Scientist: The target is the dinitrogenase iron-molybdenum cofactor biosynthesis protein from Thermoprotei: MKVAIPVTNGMVDGPGEGLKVRIYEVDKEVKLLEEYDNPALTAMAARGIYMLRSALDKGVTAFIVAEIGPPGVRFLEGKAKIYLAEGKVEGVLNKLIKGELKETHEPTHGEHHSHGHH

The starting antibody Fv, numbered sequentially along each chain, is: VH: EVQLVESGGGLVQPGRSLRLSCTASGFTFSTSYMSWVRQAPGKGLEWVAEIYKFRNKLHTEYAESVKGRFTISRDDSKSIVYLQMNSLRTEDTALYYCTRDVLLKTGGGPSYSLTMDVWGKGTTVTVSS VL: DIQMTQSPSSVSASVGDRVTITCRASQSISKSLNWYQQKPGKAPKLLIYAADNLASGVPSRFSGSGSGTDFTLTISSLQPEDFASYFCQQRFDPAITFGGGTKVEME

Colleague: All structures and binding changes here are computed predictions, not laboratory measurements.

Scientist: Heavy Pro110 grazes target Glu35, and light Asp93 hydrogen-bonds to target Asn94. Is heavy Pro110→Trp/light Asp93→His a stronger binder than its parent, the starting design?

Colleague: No, it is predicted to be far weaker. No reliable pose emerges, so contacts cannot explain why, and the parent stays.

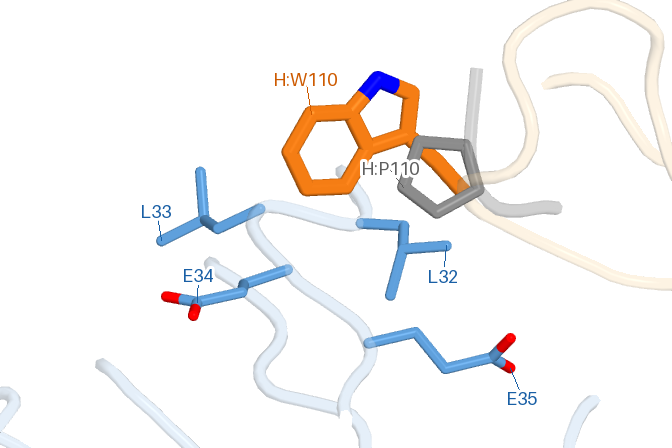
Heavy Pro110→Trp, with the old side chain gray, the new one orange and target Leu32 to Glu35 blue. These views use one predicted model apiece and draw its polar contacts as dashes; the discussion ignores those that don't recur across predictions.

Scientist: Heavy Phe54 rests against target Thr8, Met11 and Asp13, while light Ser30 hydrogen-bonds to target Val30's backbone. Would you classify heavy Phe54→Trp/light Ser30→Gly as affinity-enhancing, affinity-reducing or neutral?

Colleague: Strongly affinity-reducing, by prediction. The pose is again too uncertain to interpret, and neither mutation is kept.

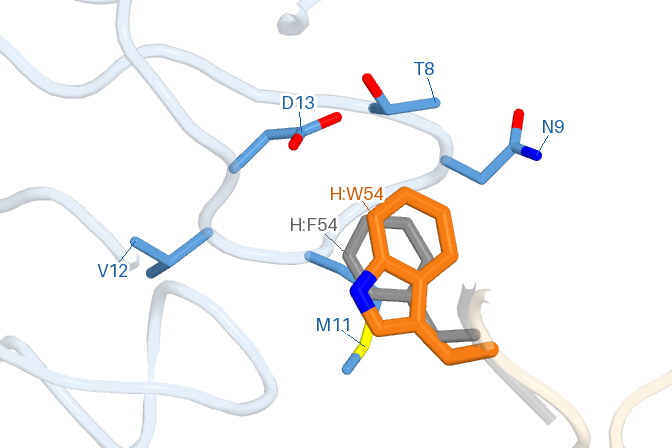
Heavy Phe54→Trp beside target Thr8, Met11 and Asp13.

Scientist: Heavy Tyr52 lies against target Met11 and Lys88. After heavy Tyr52→Phe/light Ser30→Gly, does the antibody bind more or less avidly?

Colleague: Apparently neither; modelled binding looks unchanged, so the parent stands. Phe52 keeps both contacts, while Gly30 only brushes target Val30. Both hydroxyls seem dispensable, which suggests that bulky tryptophan was the previous design's problem.

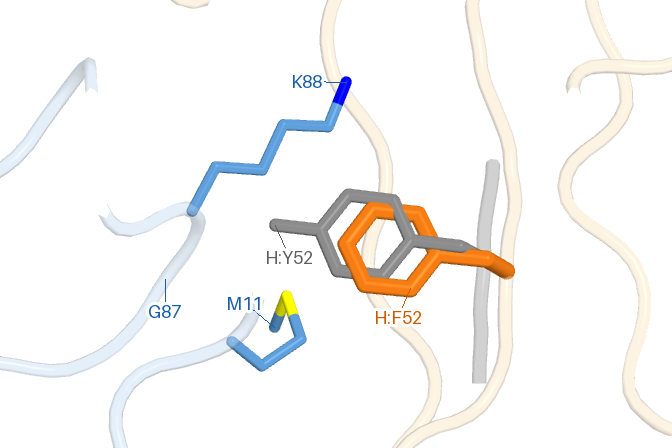
Heavy Tyr52→Phe beside target Met11, Gly87 and Lys88.

Scientist: Heavy Tyr112 scarcely reaches target Arg22, and light Ser28 sits against target Glu29. Does heavy Tyr112→Glu/light Ser28→Arg outperform the parent at binding?

Colleague: Yes, by a wide predicted margin, and it becomes the parent. Glu112 forms a salt bridge with Arg22, and Arg28 forms one with Glu29 while packing against it. Matching both target charges probably explains the gain, though the shares cannot be separated.

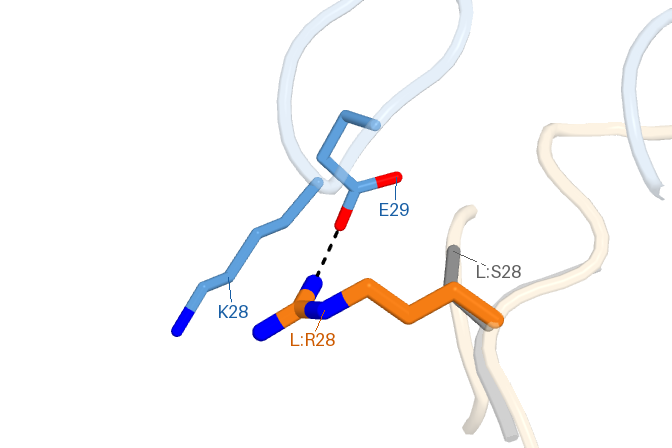
Light Ser28→Arg beside target Lys28 and Glu29.

Scientist: Heavy Ser113 has no consistent target contact, and light Arg28 has that bridge. Is heavy Ser113→Asp/light Arg28→Ser worth synthesizing for tighter binding?

Colleague: No, it is expected to bind far worse. Ser28 still touches target Glu29 but cannot pair with its charge, and Asp113 lands near the likewise negative target Glu90. Heavy Arg55 also loses its hydrogen bond to target Glu17's backbone. Lost attraction and added repulsion may both contribute.

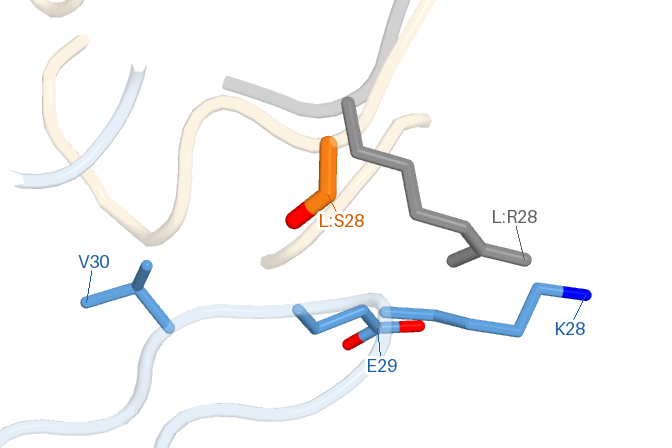
Light Arg28→Ser beside target Lys28, Glu29 and Val30.

Scientist: Heavy Tyr33 hydrogen-bonds to the target's Asn9 backbone and contacts its Met11 and Lys88. Light Phe92 nestles against target Val30, Glu90 and Asn94, with a backbone-to-backbone hydrogen bond to Gly91. Does heavy Tyr33→Leu/light Phe92→Tyr push affinity up or down?

Colleague: Down, sharply, in the prediction. Leu33 hardly reaches Met11 and Lys88, Tyr92 retains only Asn94, and light Pro94 comes away from target Gly91. Leucine may be too short to replace a ring, and the added hydroxyl may fit poorly at light 92.

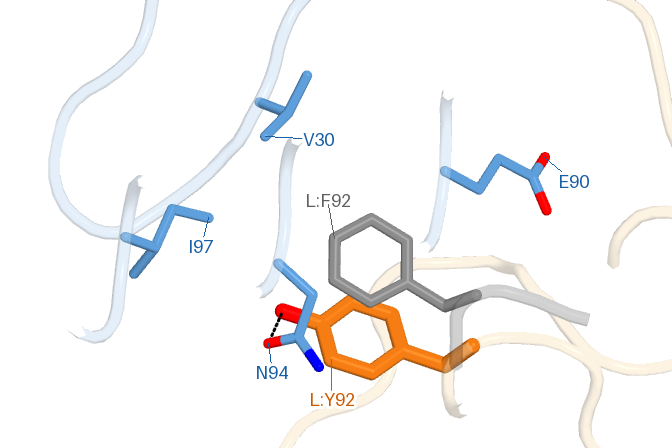
Light Phe92→Tyr beside target Val30, Glu90, Asn94 and Ile97.

Scientist: Heavy Leu114, like Tyr33, leans on target Lys88. Is heavy Tyr33→Phe/heavy Leu114→Phe a stronger binder than the parent?

Colleague: Yes, it is computed to be much stronger, and both mutations carry forward. Phe33 gives up the hydrogen bond but keeps target Met11 and Lys88, while Phe114 covers target Gly10 as well as Lys88. Rings plausibly suit the methionine and the lysine's hydrocarbon stem, though either mutation could supply the gain.

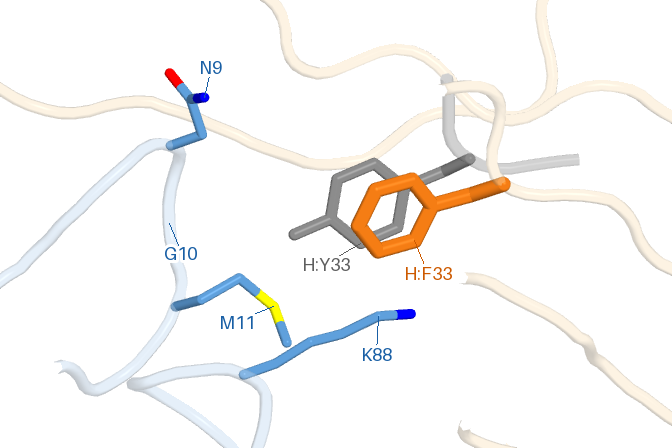
Heavy Tyr33→Phe beside target Asn9, Gly10, Met11 and Lys88.

Scientist: Heavy Phe114 now has those two contacts, and light Gln27 hydrogen-bonds to target Asn94. After heavy Phe114→Glu/light Gln27→Asn, does the antibody bind more or less avidly?

Colleague: Far less avidly, the prediction suggests. Glu114 gains a salt bridge with target Lys88 but loses Gly10, and the shorter Asn27 makes no lasting contact. The new charge pair apparently cannot repay the lost ring and hydrogen bond.

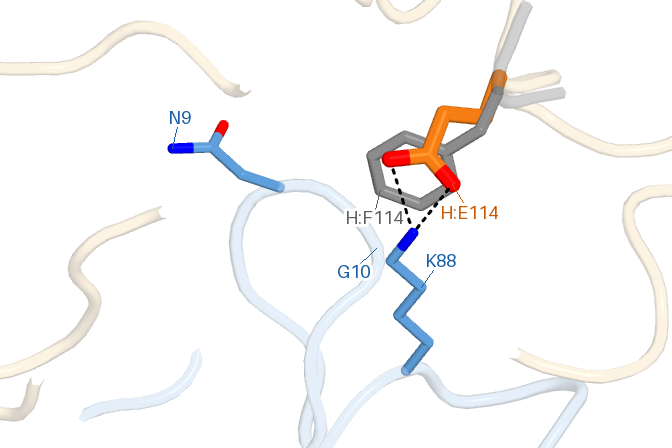
Heavy Phe114→Glu beside target Asn9, Gly10 and Lys88.

Scientist: Heavy Lys57 makes a salt bridge with target Glu86, and light Ser32 hydrogen-bonds to target Glu90. How would you classify the effect of heavy Lys57→His/light Ser32→His on affinity?

Colleague: Neutral, as modelled, so the parent remains. His57 only skims Glu86, and His32 packs against Glu90 without the hydrogen bond. Either those polar interactions matter little or the new packing offsets their loss.

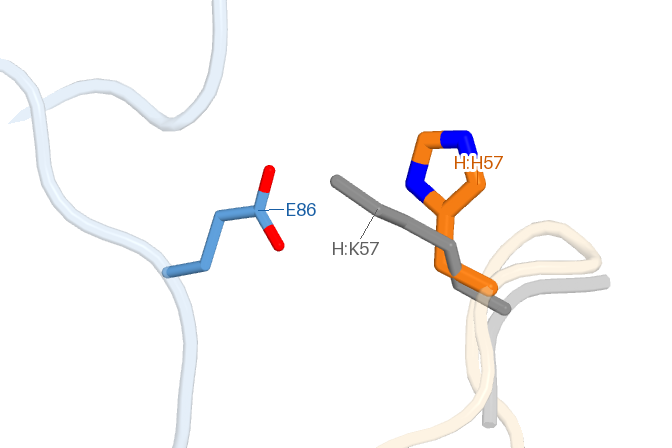
Heavy Lys57→His beside target Glu86.

Scientist: Heavy Phe54 still covers target Thr8, Met11 and Asp13, while heavy Asp101 just brushes target Lys88. Does heavy Phe54→Met/heavy Asp101→Tyr outperform the parent?

Colleague: No, it is predicted to underperform badly. Met54 loses Thr8, and although Tyr101 settles against Lys88, hydrogen bonds from heavy Arg55, light Gln27 and light Phe92 disappear. Losing one ring or making room for the other may shift the whole interface.

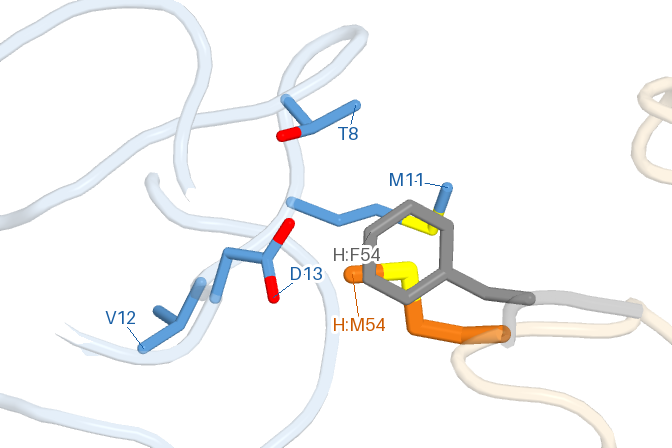
Heavy Phe54→Met beside target Thr8, Met11 and Asp13.

Scientist: Heavy Lys57 pairs with target Glu86, and light Phe92 now reaches target Ile97 besides its earlier partners. Is heavy Lys57→Arg/light Phe92→Thr worth synthesizing for tighter binding?

Colleague: No, it is expected to bind worse. Arg57 keeps the charge but loses the bridge, and Thr92 holds only target Asn94, which loses its hydrogen bonds to light Gln27 and Asp93. Since the His57 design tolerates losing that bridge, I suspect the small threonine.

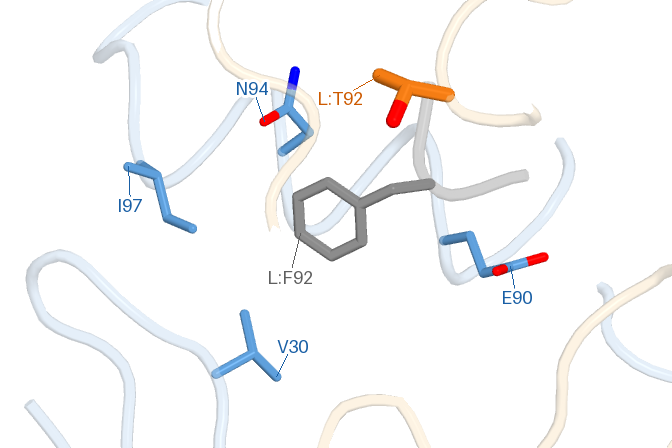
Light Phe92→Thr beside target Val30, Glu90, Asn94 and Ile97.

Scientist: In this parent, light Ser30 only grazes target Val30, part of the patch under light Phe92. I'd welcome your opinion on whether light Ser30→Ile/light Phe92→Leu pushes affinity up or down.

Colleague: Down, by prediction. Ile30 picks up target Val30 and Ile97, but Leu92 keeps just Glu90 and Asn94, without the backbone bond to Gly91. The same two hydrogen bonds to Asn94 vanish. Two aliphatic side chains seem a poor substitute for one well-seated ring.

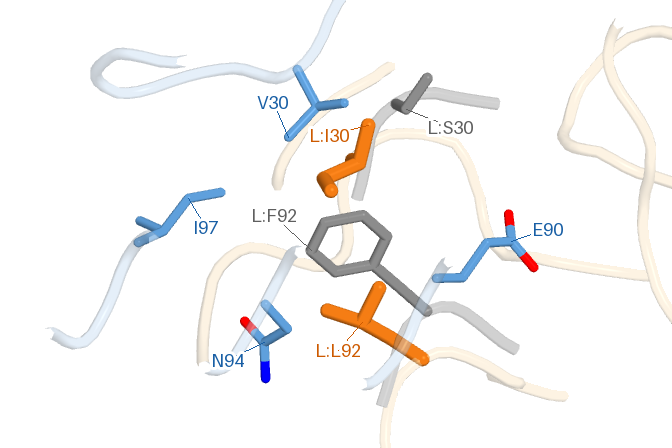
Light Ser30→Ile/light Phe92→Leu beside target Val30, Glu90, Asn94 and Ile97.

Scientist: Heavy Pro110 now rests on target Glu35, and light Pro94 on target Gly91. Is heavy Pro110→Phe/light Pro94→Asp a stronger binder than the parent?

Colleague: Yes, it is modelled as stronger and becomes the parent. Yet Phe110 merely brushes target Leu32 and Glu35, and Asp94 skims target Lys88, Gly91 and Lys95, so the contacts do not explain the gain. Freer loops or attraction to the lysines are only possibilities.

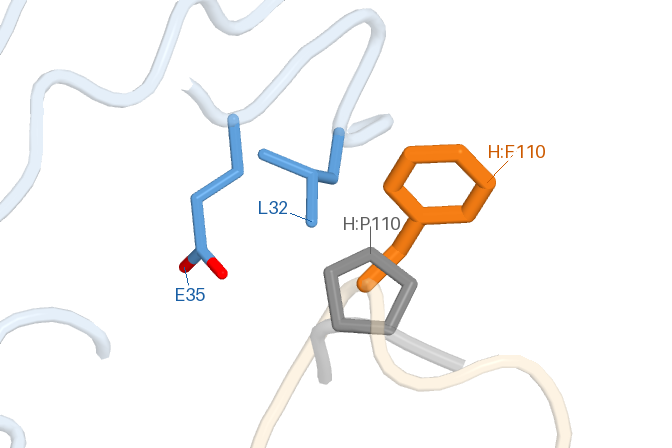
Heavy Pro110→Phe beside target Leu32 and Glu35.

Scientist: Heavy Glu50 forms a salt bridge with target Lys88, while light Arg91 puts a positive charge near that lysine. Is heavy Glu50→Arg/light Arg91→Leu affinity-enhancing, affinity-reducing or neutral?

Colleague: Strongly affinity-reducing, as computed. Leu91 removes one like charge and makes a backbone hydrogen bond to Lys88, but Arg50 turns the bridge into a repulsive pairing. Heavy Phe33, heavy Phe114 and light Phe92 each lose a contact too. The charge reversal is the likelier cause, though it is not tested alone.

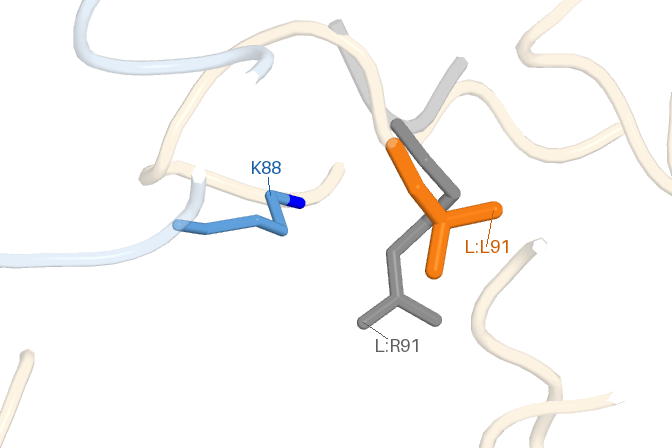
Light Arg91→Leu beside target Lys88.

Scientist: Which design comes out best overall?

Colleague: The one carrying heavy Tyr33→Phe/Pro110→Phe/Tyr112→Glu/Leu114→Phe and light Ser28→Arg/Pro94→Asp, predicted to bind far better than the start: VH: EVQLVESGGGLVQPGRSLRLSCTASGFTFSTSFMSWVRQAPGKGLEWVAEIYKFRNKLHTEYAESVKGRFTISRDDSKSIVYLQMNSLRTEDTALYYCTRDVLLKTGGGFSESFTMDVWGKGTTVTVSS VL: DIQMTQSPSSVSASVGDRVTITCRASQRISKSLNWYQQKPGKAPKLLIYAADNLASGVPSRFSGSGSGTDFTLTISSLQPEDFASYFCQQRFDDAITFGGGTKVEME

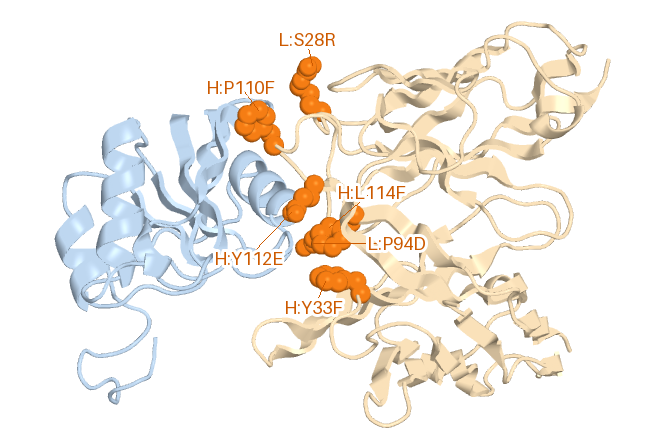
The final complex, with the target pale blue, the binder pale orange and side chains that differ from the start as orange spheres.

Scientist: What does this target want from a binder?

Colleague: The predictions favor phenylalanines at heavy 33 and 114 around target Lys88, at heavy 54 over target Thr8 and Met11, and at light 92 against target Val30 and Ile97. They also favor complementary charges: heavy Glu50 for target Lys88, heavy Glu112 for target Arg22 and light Arg28 for target Glu29. The best design also keeps the hydrogen bonds from light Gln27 and Asp93 to target Asn94.

Because the mutations come in pairs, individual preferences remain inferences. Still, the predictions argue against replacing the rings at heavy 33 and 114 with nonaromatic side chains, changing heavy Phe54 or light Phe92 even to another aromatic, and adding like charges beside target Lys88 or Glu90.